# Mutating a minibinder against a DUF5666 domain-containing protein

Target, a DUF5666 domain-containing protein from the FCB group: MILVSLLFTMCSDRDLRSVRPDRTRDADGIIKLYGNKRQGDWMLKGKVVQVNAAIVVEKLGKGSTVTVTGRETLTPILIHVQFAPTERRAASLQPGDLVTFKGICSGMNGSIRFESCISLGVSKPVERS

Starting minibinder: LEREVERAFAELQRANRDYHRLYRQLERLEPGSRAYRRVFRRIRRALKRYAKEYRRYIRLKQELAAEEAAQQ

Co-folded model of the target and the binder:
Amino acid sequence: MILVSLLFTMCSDRDLRSVRPDRTRDADGIIKLYGNKRQGDWMLKGKVVQVNAAIVVEKLGKGSTVTVTGRETLTPILIHVQFAPTERRAASLQPGDLVTFKGICSGMNGSIRFESCISLGVSKPVERS
Amino acid sequence: LEREVERAFAELQRANRDYHRLYRQLERLEPGSRAYRRVFRRIRRALKRYAKEYRRYIRLKQELAAEEAAQQ
């Protein structure tokens, strides 16, 4: 009984999906904080963060990773969003889409990086014809 | 190399401003309208350009950092 119970661990997707974020910011706010890397890391690195109103810039690799930006930011820093493998909604993201996501901030290395991300909602400004 | 990084940053800033200018235009238009769709296509092109300029700038910055480290 006990050994079998230890093999049934909680799904990692359930962890973030049901986890209350430590921080909630618009994408512009995330980028603004990382205008100073030390400040951004202090506020966000290692924390579960909900990021609202992020605009997809491009898809990377096979589509489970995107870069996003804000709507008004003057700082030209991109956010790198690596979705959890089980987050199937990430595959449909296209440049220009609005996404809200929750993930773990791992700091800035070139871009501001978020891992184990789940989508909380997508808005597509234009339907394809 | 340092001058090249500075030029790349300037181009990146221009791409960022162009994208935001277009996004502000989109916000004044009726979703679903012909004009809205036209501006959104321009935004997609601007985002593609921004991504390209971003990769170029990051690459050049990394090259400069490596060059400076090698000179110590």

All structures and outcomes here were computed from models of the binding interface, not measured.

## p.Phe9Met/p.Gln13Asn/p.Phe40Tyr/p.Arg44Tyr

The starting sequence was the first template, meaning the best design so far. On helix 1, Phe9 rested on target Pro76, which Gln13 grazed. On helix 2, Phe40 lay against target Gly96, Pro125 and Val126, while Arg44 hydrogen-bonded to target Gln94 and the Pro95 backbone. The design greatly underperformed in silico. It had no reliable docking position, and no single mutation could be blamed.

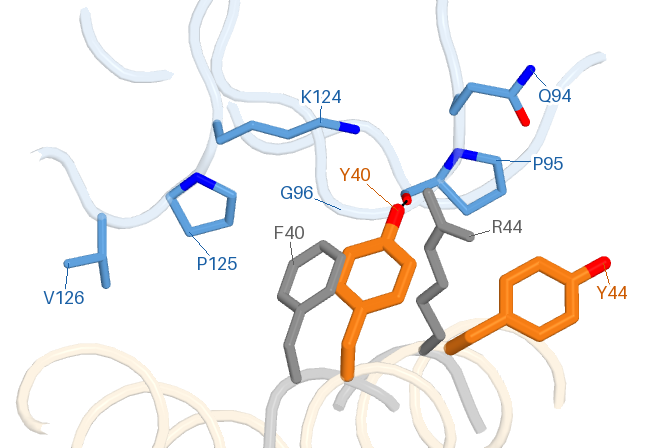
Binder p.Phe40Tyr/p.Arg44Tyr near target Gln94, Pro95 and Pro125, with old side chains gray, new ones orange and target residues blue. The close-ups each come from a single predicted structure, whose polar contacts are dashed; the text counts only contacts that most of the models share.

## p.Tyr19Leu/p.Tyr36Ala/p.Tyr54Ile/p.Arg55Gln

Binder Tyr19 touched target Thr69 and hydrogen-bonded to the Gly70 backbone, and Tyr36 covered target Pro125 and Val126. Tyr54 lay along target Pro76 to Leu78, hydrogen-bonding to Ser111 and the Leu78 and Gly110 backbones. Binder Arg55 formed a salt bridge with target Glu58.

The modelled interaction got much weaker. Leu19 and Gln55 lacked stable partners, Ala36 skimmed target Val126, and Ile54 retained only target Leu78. Losing so many contacts together probably outweighed the gains elsewhere.

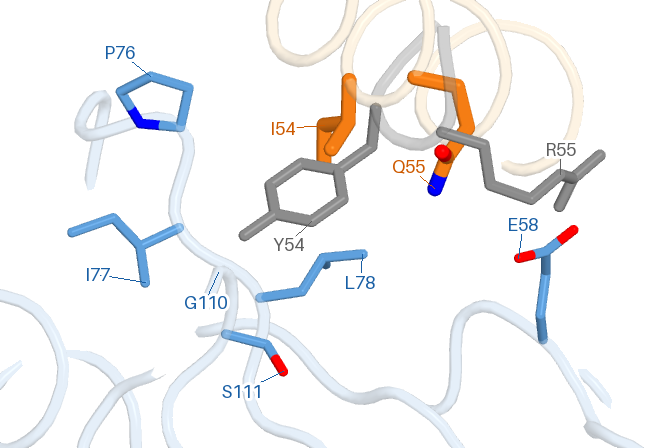
Binder p.Tyr54Ile/p.Arg55Gln near target Glu58, Leu78 and Ser111.

## p.Phe9Tyr/p.Tyr23Lys/p.Glu27Lys/p.Ile58Glu

Phe9 contacted target Pro76, Tyr23 leaned on target Ile55 and Arg71, Glu27 brushed that arginine, and binder Ile58 met target Gly110. This design was far inferior by the score and could not be placed with confidence. Charges at formerly hydrophobic contacts may have contributed.

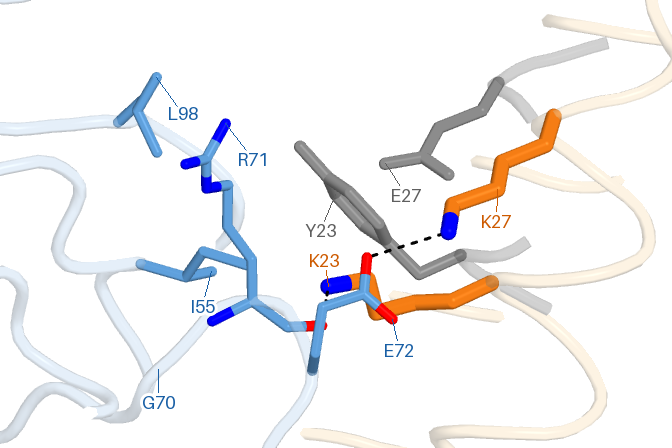
Binder p.Tyr23Lys/p.Glu27Lys near target Ile55, Arg71 and Glu72.

## p.Tyr50Phe/p.Ala51Phe/p.Tyr54Ile/p.Ile58Leu

Along helix 2, Tyr50 and Tyr54 shared target Pro76 and Leu78, Ala51 abutted target Glu58, and binder Ile58 touched target Gly110. The modelled interface deteriorated sharply, leaving the binding mode uncertain. A bulky ring in place of alanine may have crowded the target.

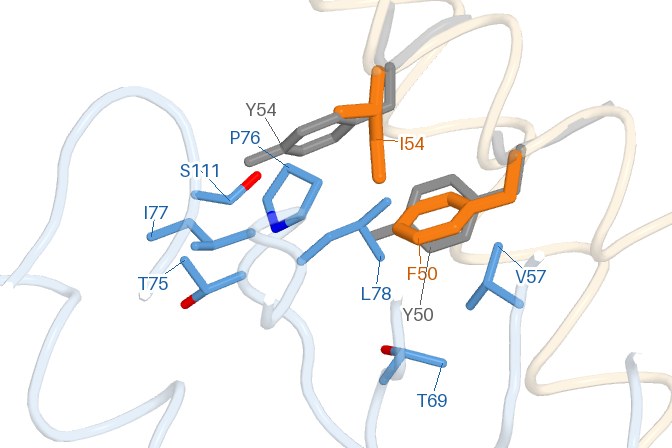
Binder p.Tyr50Phe/p.Tyr54Ile, overlaid on the template's pose, near target Pro76 and Leu78.

## p.Asn16Asp

Asn16, on helix 1, hydrogen-bonded to the backbone of target Thr73. With this mutation alone, the modelled interaction became far weaker, and no dependable complex emerged. Aspartate resembles asparagine in shape but cannot normally donate a hydrogen bond, so it probably placed an unsatisfied charge against the target loop.

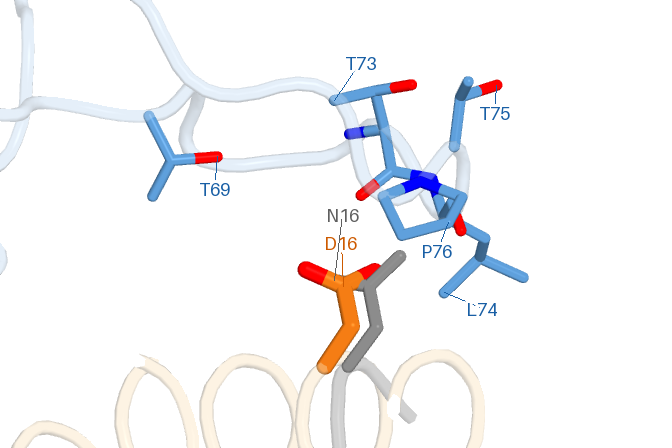
Binder p.Asn16Asp near target Thr73 and Leu74.

## p.Tyr19Gln/p.Leu47Ala/p.Tyr50His/p.Ala51Arg

Tyr19 held target Thr69 and Gly70, and Leu47 covered target Ile55 and Val57. Tyr50 met target Pro76 and Leu78, and Ala51 met target Glu58. The design underperformed badly in silico, with no trustworthy placement. Reduced hydrophobic coverage was one plausible cause.

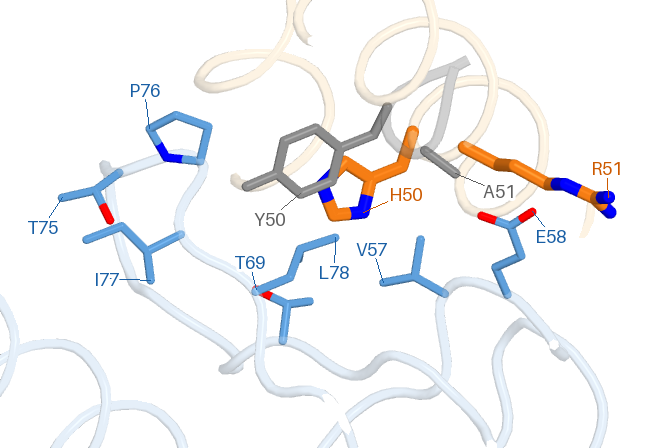
Binder p.Tyr50His/p.Ala51Arg near target Val57, Glu58 and Leu78.

## p.Phe9Glu

The ring of Phe9 sat against target Pro76. Replacing it made the modelled interface deteriorate severely. Glu9 found no lasting partner, and binder Tyr50 also left that proline. Aromatic faces stack well on proline rings, an interaction that a carboxylate probably could not replace.

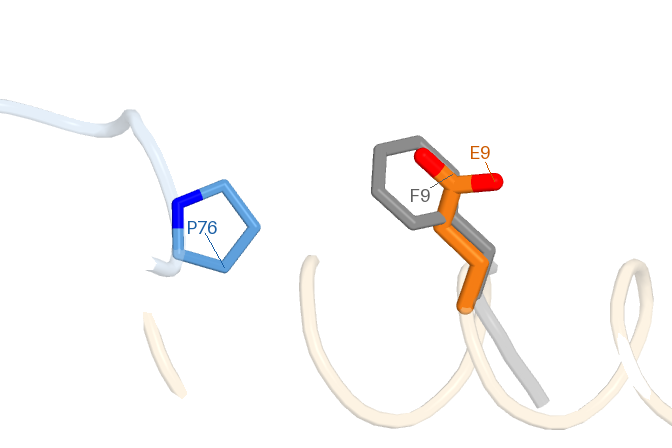
Binder p.Phe9Glu near target Pro76.

## p.Leu12Tyr/p.Glu27Tyr/p.Tyr54Lys/p.Arg55Asn

Leu12 touched target Pro76, and Glu27 grazed target Arg71. Tyr54 bridged the target's Pro76 and Ser111 loops, while binder Arg55 paired with target Glu58. By the score, the design was markedly inferior. Its docking was too uncertain to reveal which mutation mattered.

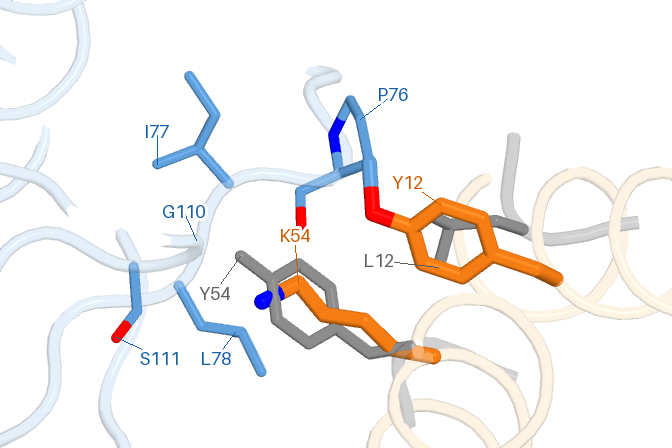
Binder p.Leu12Tyr/p.Tyr54Lys near target Pro76, Leu78 and Ser111.

## p.Gln25Arg/p.Tyr54His

Gln25, on helix 1, made no persistent target contact, whereas Tyr54 had its packing and hydrogen bonds around target Leu78 and Ser111. The design outperformed the template in silico and replaced it, carrying both mutations forward. Arg25 remained unengaged, and His54 kept only its packing on target Leu78. These contacts did not explain the gain, and neither mutation was tested alone.

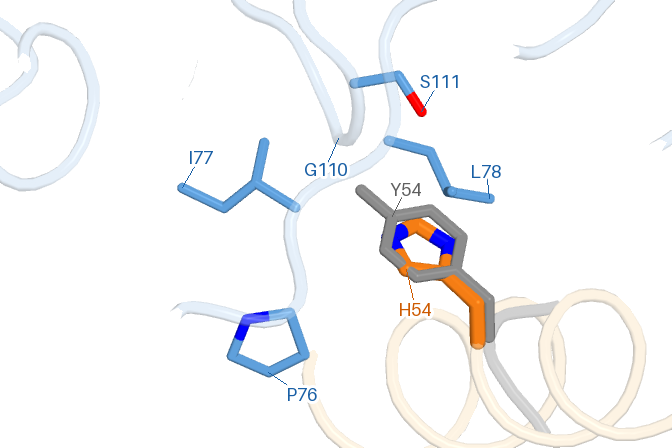
Binder p.Tyr54His near target Leu78, Gly110 and Ser111.

## p.Tyr36Glu

Tyr36, on helix 2, lay over target Pro125 and Val126. The modelled interaction was essentially unchanged, so the template stayed. Glu36 still reached the valine, suggesting that this position did not require a ring.

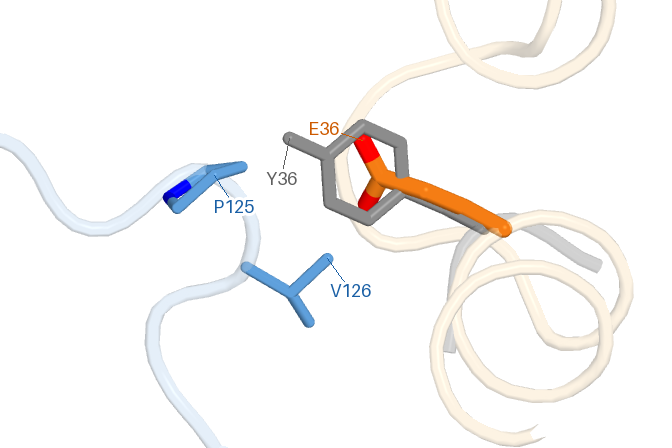
Binder p.Tyr36Glu near target Pro125 and Val126.

## p.Phe9Ile/p.Glu27Gln

In this template, Phe9 rested on target Pro76 and Glu27 formed a salt bridge with target Arg71. The modelled interaction got much weaker, and the binder had no well-defined position. Losing the ring was a likely contributor, although the charge was removed too.

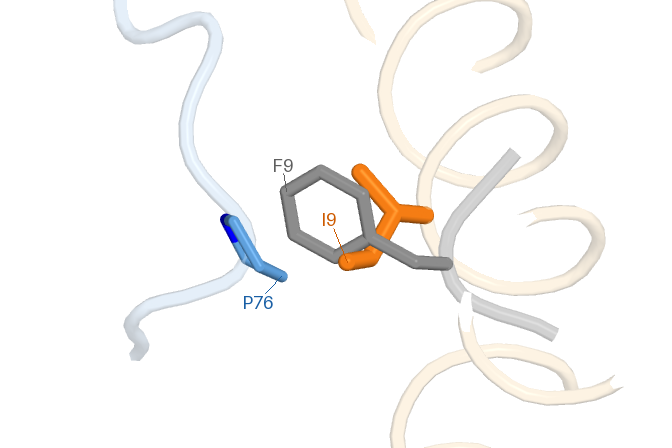
Binder p.Phe9Ile near target Pro76.

## p.Phe9Trp

Here only Phe9, a partner of target Pro76, changed. The design was inferior by the score. Trp9 preserved the contact, which may explain why the loss was milder than with glutamate, but its larger ring apparently fitted less well than phenylalanine.

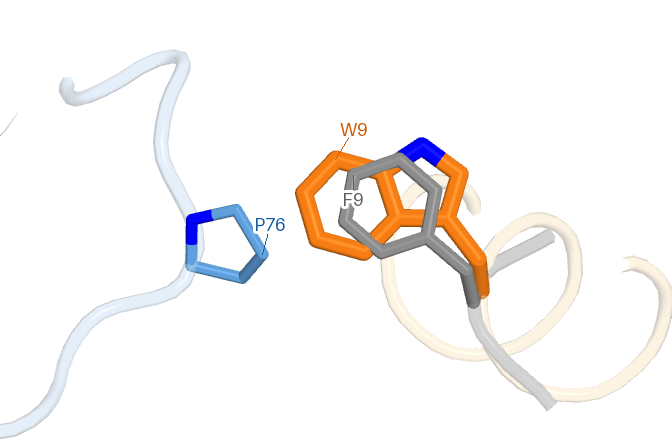
Binder p.Phe9Trp near target Pro76.

## p.Asn16Thr/p.Tyr19Glu

Asn16 hydrogen-bonded to the backbone of target Thr73 and Leu74. Tyr19 packed against target Thr69 and hydrogen-bonded to it and the Gly70 backbone. The modelled interface deteriorated drastically, with no credible arrangement of the two chains. Shorter threonine and negative glutamate probably could not maintain these bonds.

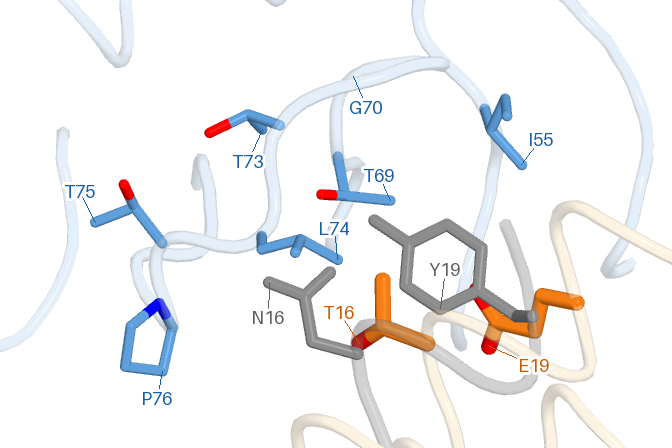
Binder p.Asn16Thr/p.Tyr19Glu near target Thr69, Gly70, Thr73 and Leu74.

## p.Ile43Val

Ile43, on helix 2, had no stable contact with the target. The modelled interface improved, and this design became the template.

Val43 did not engage the target either. Elsewhere, binder Asn16 gained packing on target Pro76 and Tyr23 on target Arg71, while Tyr19 and Tyr23 lost hydrogen bonds and Leu47 left target Ile55. Removing a methyl group may have let the helices settle differently, though the contacts gave no clear explanation.

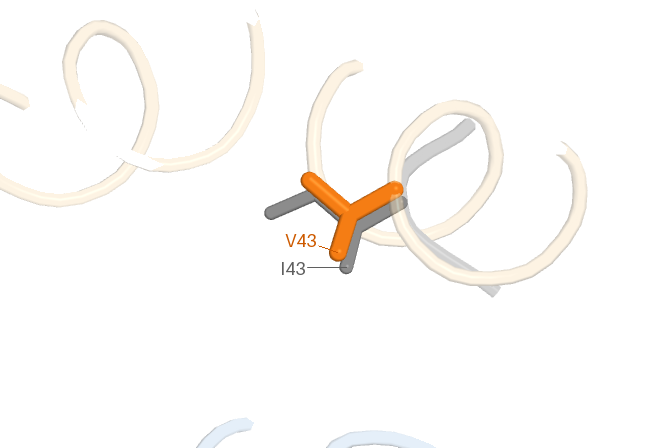
Binder p.Ile43Val, with no target residue close enough to draw.

## p.Tyr23His/p.Glu27Arg

Tyr23 leaned on target Ile55 and Arg71, and Glu27 paired with that arginine. In silico, the design underperformed by a wide margin. His23 kept both contacts, while Arg27 formed a salt bridge with target Glu72 but sat near the like charge of target Arg71. Binder Asn16 lost its hydrogen bond to target Leu74, which may have contributed.

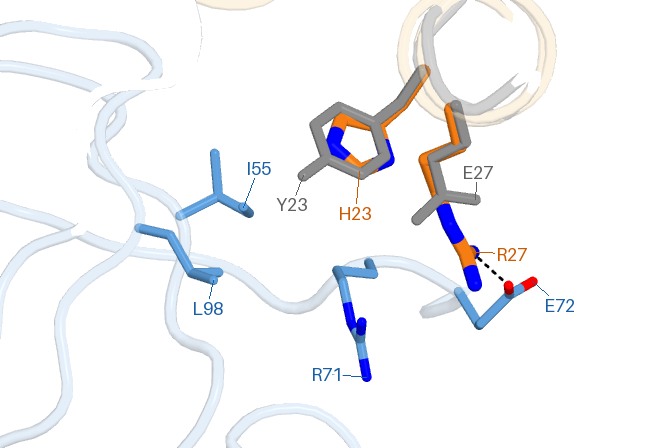
Binder p.Tyr23His/p.Glu27Arg near target Ile55, Arg71 and Glu72.

## p.Phe9Ala/p.Tyr19Phe/p.Tyr23Met/p.Glu27Pro

Phe9 touched target Pro76, Tyr19 held target Thr69 and Gly70, Tyr23 met target Ile55 and Arg71, and Glu27 paired with that arginine. The design was far inferior by the score. Ala9 and Pro27 disengaged, Met23 kept only target Ile55, and Phe19 packed on target Ile55 and Thr69 without a hydrogen bond. These losses probably added up, and proline may also have strained the helix.

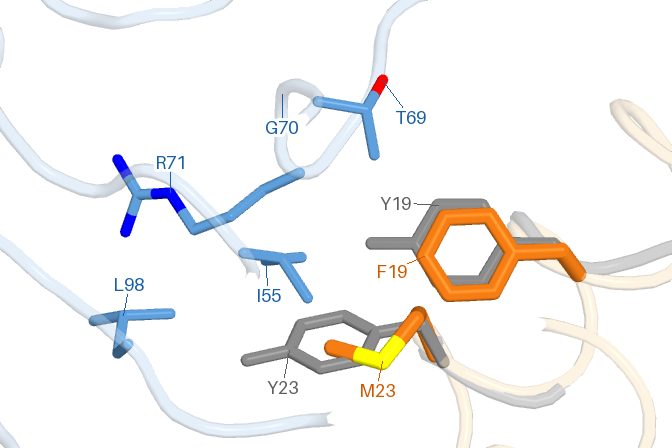
Binder p.Tyr19Phe/p.Tyr23Met near target Ile55, Thr69, Gly70 and Arg71.

## p.Leu12Phe/p.Glu27Arg

Leu12 contacted target Pro76, and Glu27 was paired with target Arg71. The modelled interaction got considerably weaker. Phe12 stayed on the proline, and Arg27 paired with target Glu72. Binder Phe40 lost target Gly96, and Tyr50 moved from target Pro76 toward Val57, hinting that the new ring crowded it.

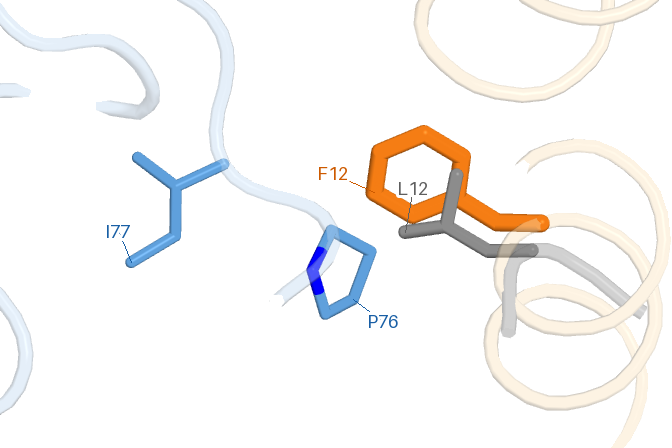
Binder p.Leu12Phe near target Pro76 and Ile77.

## p.Leu12Phe/p.Glu27Arg/p.Phe40Tyr/p.Tyr50Leu

Leu12 and Glu27, the partners of target Pro76 and Arg71, were mutated again. So were Phe40, which lay on target Gly96 and Pro125, and Tyr50, which touched target Thr69, Pro76 and Leu78. This design outperformed the template in silico, and all four mutations were carried forward.

Phe12 now spanned target Pro76 and Leu78, Leu50 met target Val57 and Leu78, and Tyr40 covered target Pro125 and Val126. Arg27 paired with target Glu72 despite the nearby Arg71, and His54 gained a hydrogen bond to target Ser111.

Only Tyr40 and Leu50 distinguished this design from the previous one, so that pair accounted for the reversal. The smaller leucine plausibly made room for Phe12, but its effect was not isolated.

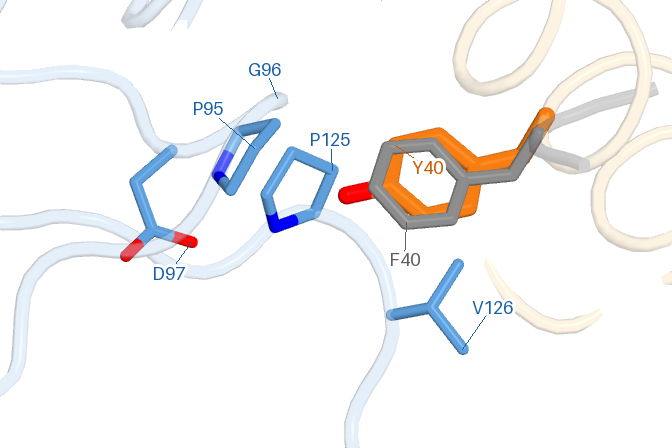
Binder p.Phe40Tyr near target Gly96, Pro125 and Val126.

## p.Arg55Lys

Binder Arg55 packed against target Glu58 and formed a salt bridge with it. The result was comparable by the score, and the template was retained. Lys55 made both contacts, suggesting that either long, positive side chain suited the glutamate.

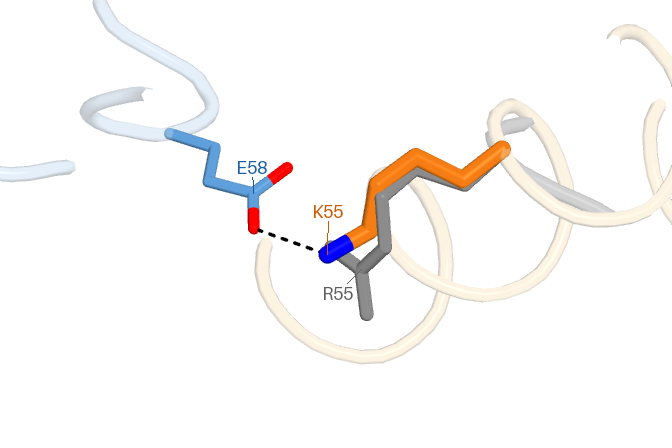
Binder p.Arg55Lys near target Glu58.

## The final design and the target's preferences

The best design carried p.Leu12Phe/p.Gln25Arg/p.Glu27Arg/p.Phe40Tyr/p.Ile43Val/p.Tyr50Leu/p.Tyr54His. It far outperformed the starting minibinder in silico, with a confidently predicted interface.

Final sequence: LEREVERAFAEFQRANRDYHRLYRRLRRLEPGSRAYRRVYRRVRRALKRLAKEHRRYIRLKQELAAEEAAQQ

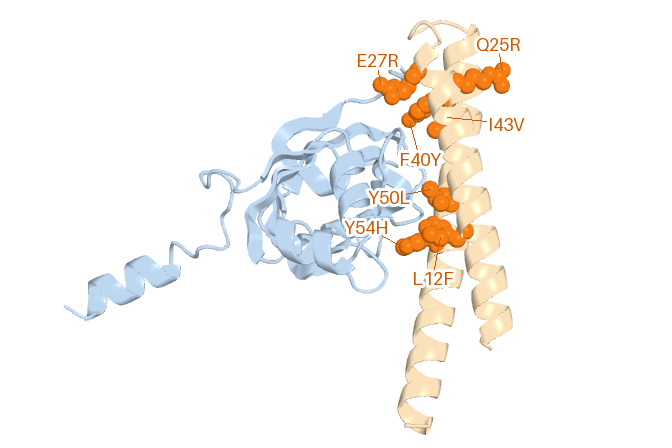
The final complex, with the target pale blue, the binder pale orange and side chains that differ from the start as orange spheres.

The predictions favored hydrophobic cover for target Pro76, Leu78 and Val57, supplied by binder Phe9, Phe12, Leu47 and Leu50. Phe12 was favored only alongside Tyr40 and Leu50. Along the target loop from Gly70 to Leu74, they favored neutral hydrogen-bonding side chains at binder positions 16, 19 and 20, with Tyr23 against target Ile55 and Arg71, although only Asn16 was tested alone.

On helix 2, the preferred model had Val43 away from the target, Tyr40 on target Pro125, Arg44 at the target Pro95 backbone and His54 by target Leu78 and Ser111. Binder position 55 accepted arginine or lysine opposite target Glu58, and position 36 tolerated glutamate.

The predictions argued most directly against a negative charge at binder position 9 or 16, and against enlarging Phe9 to tryptophan. They also disfavored removing several established contacts at once.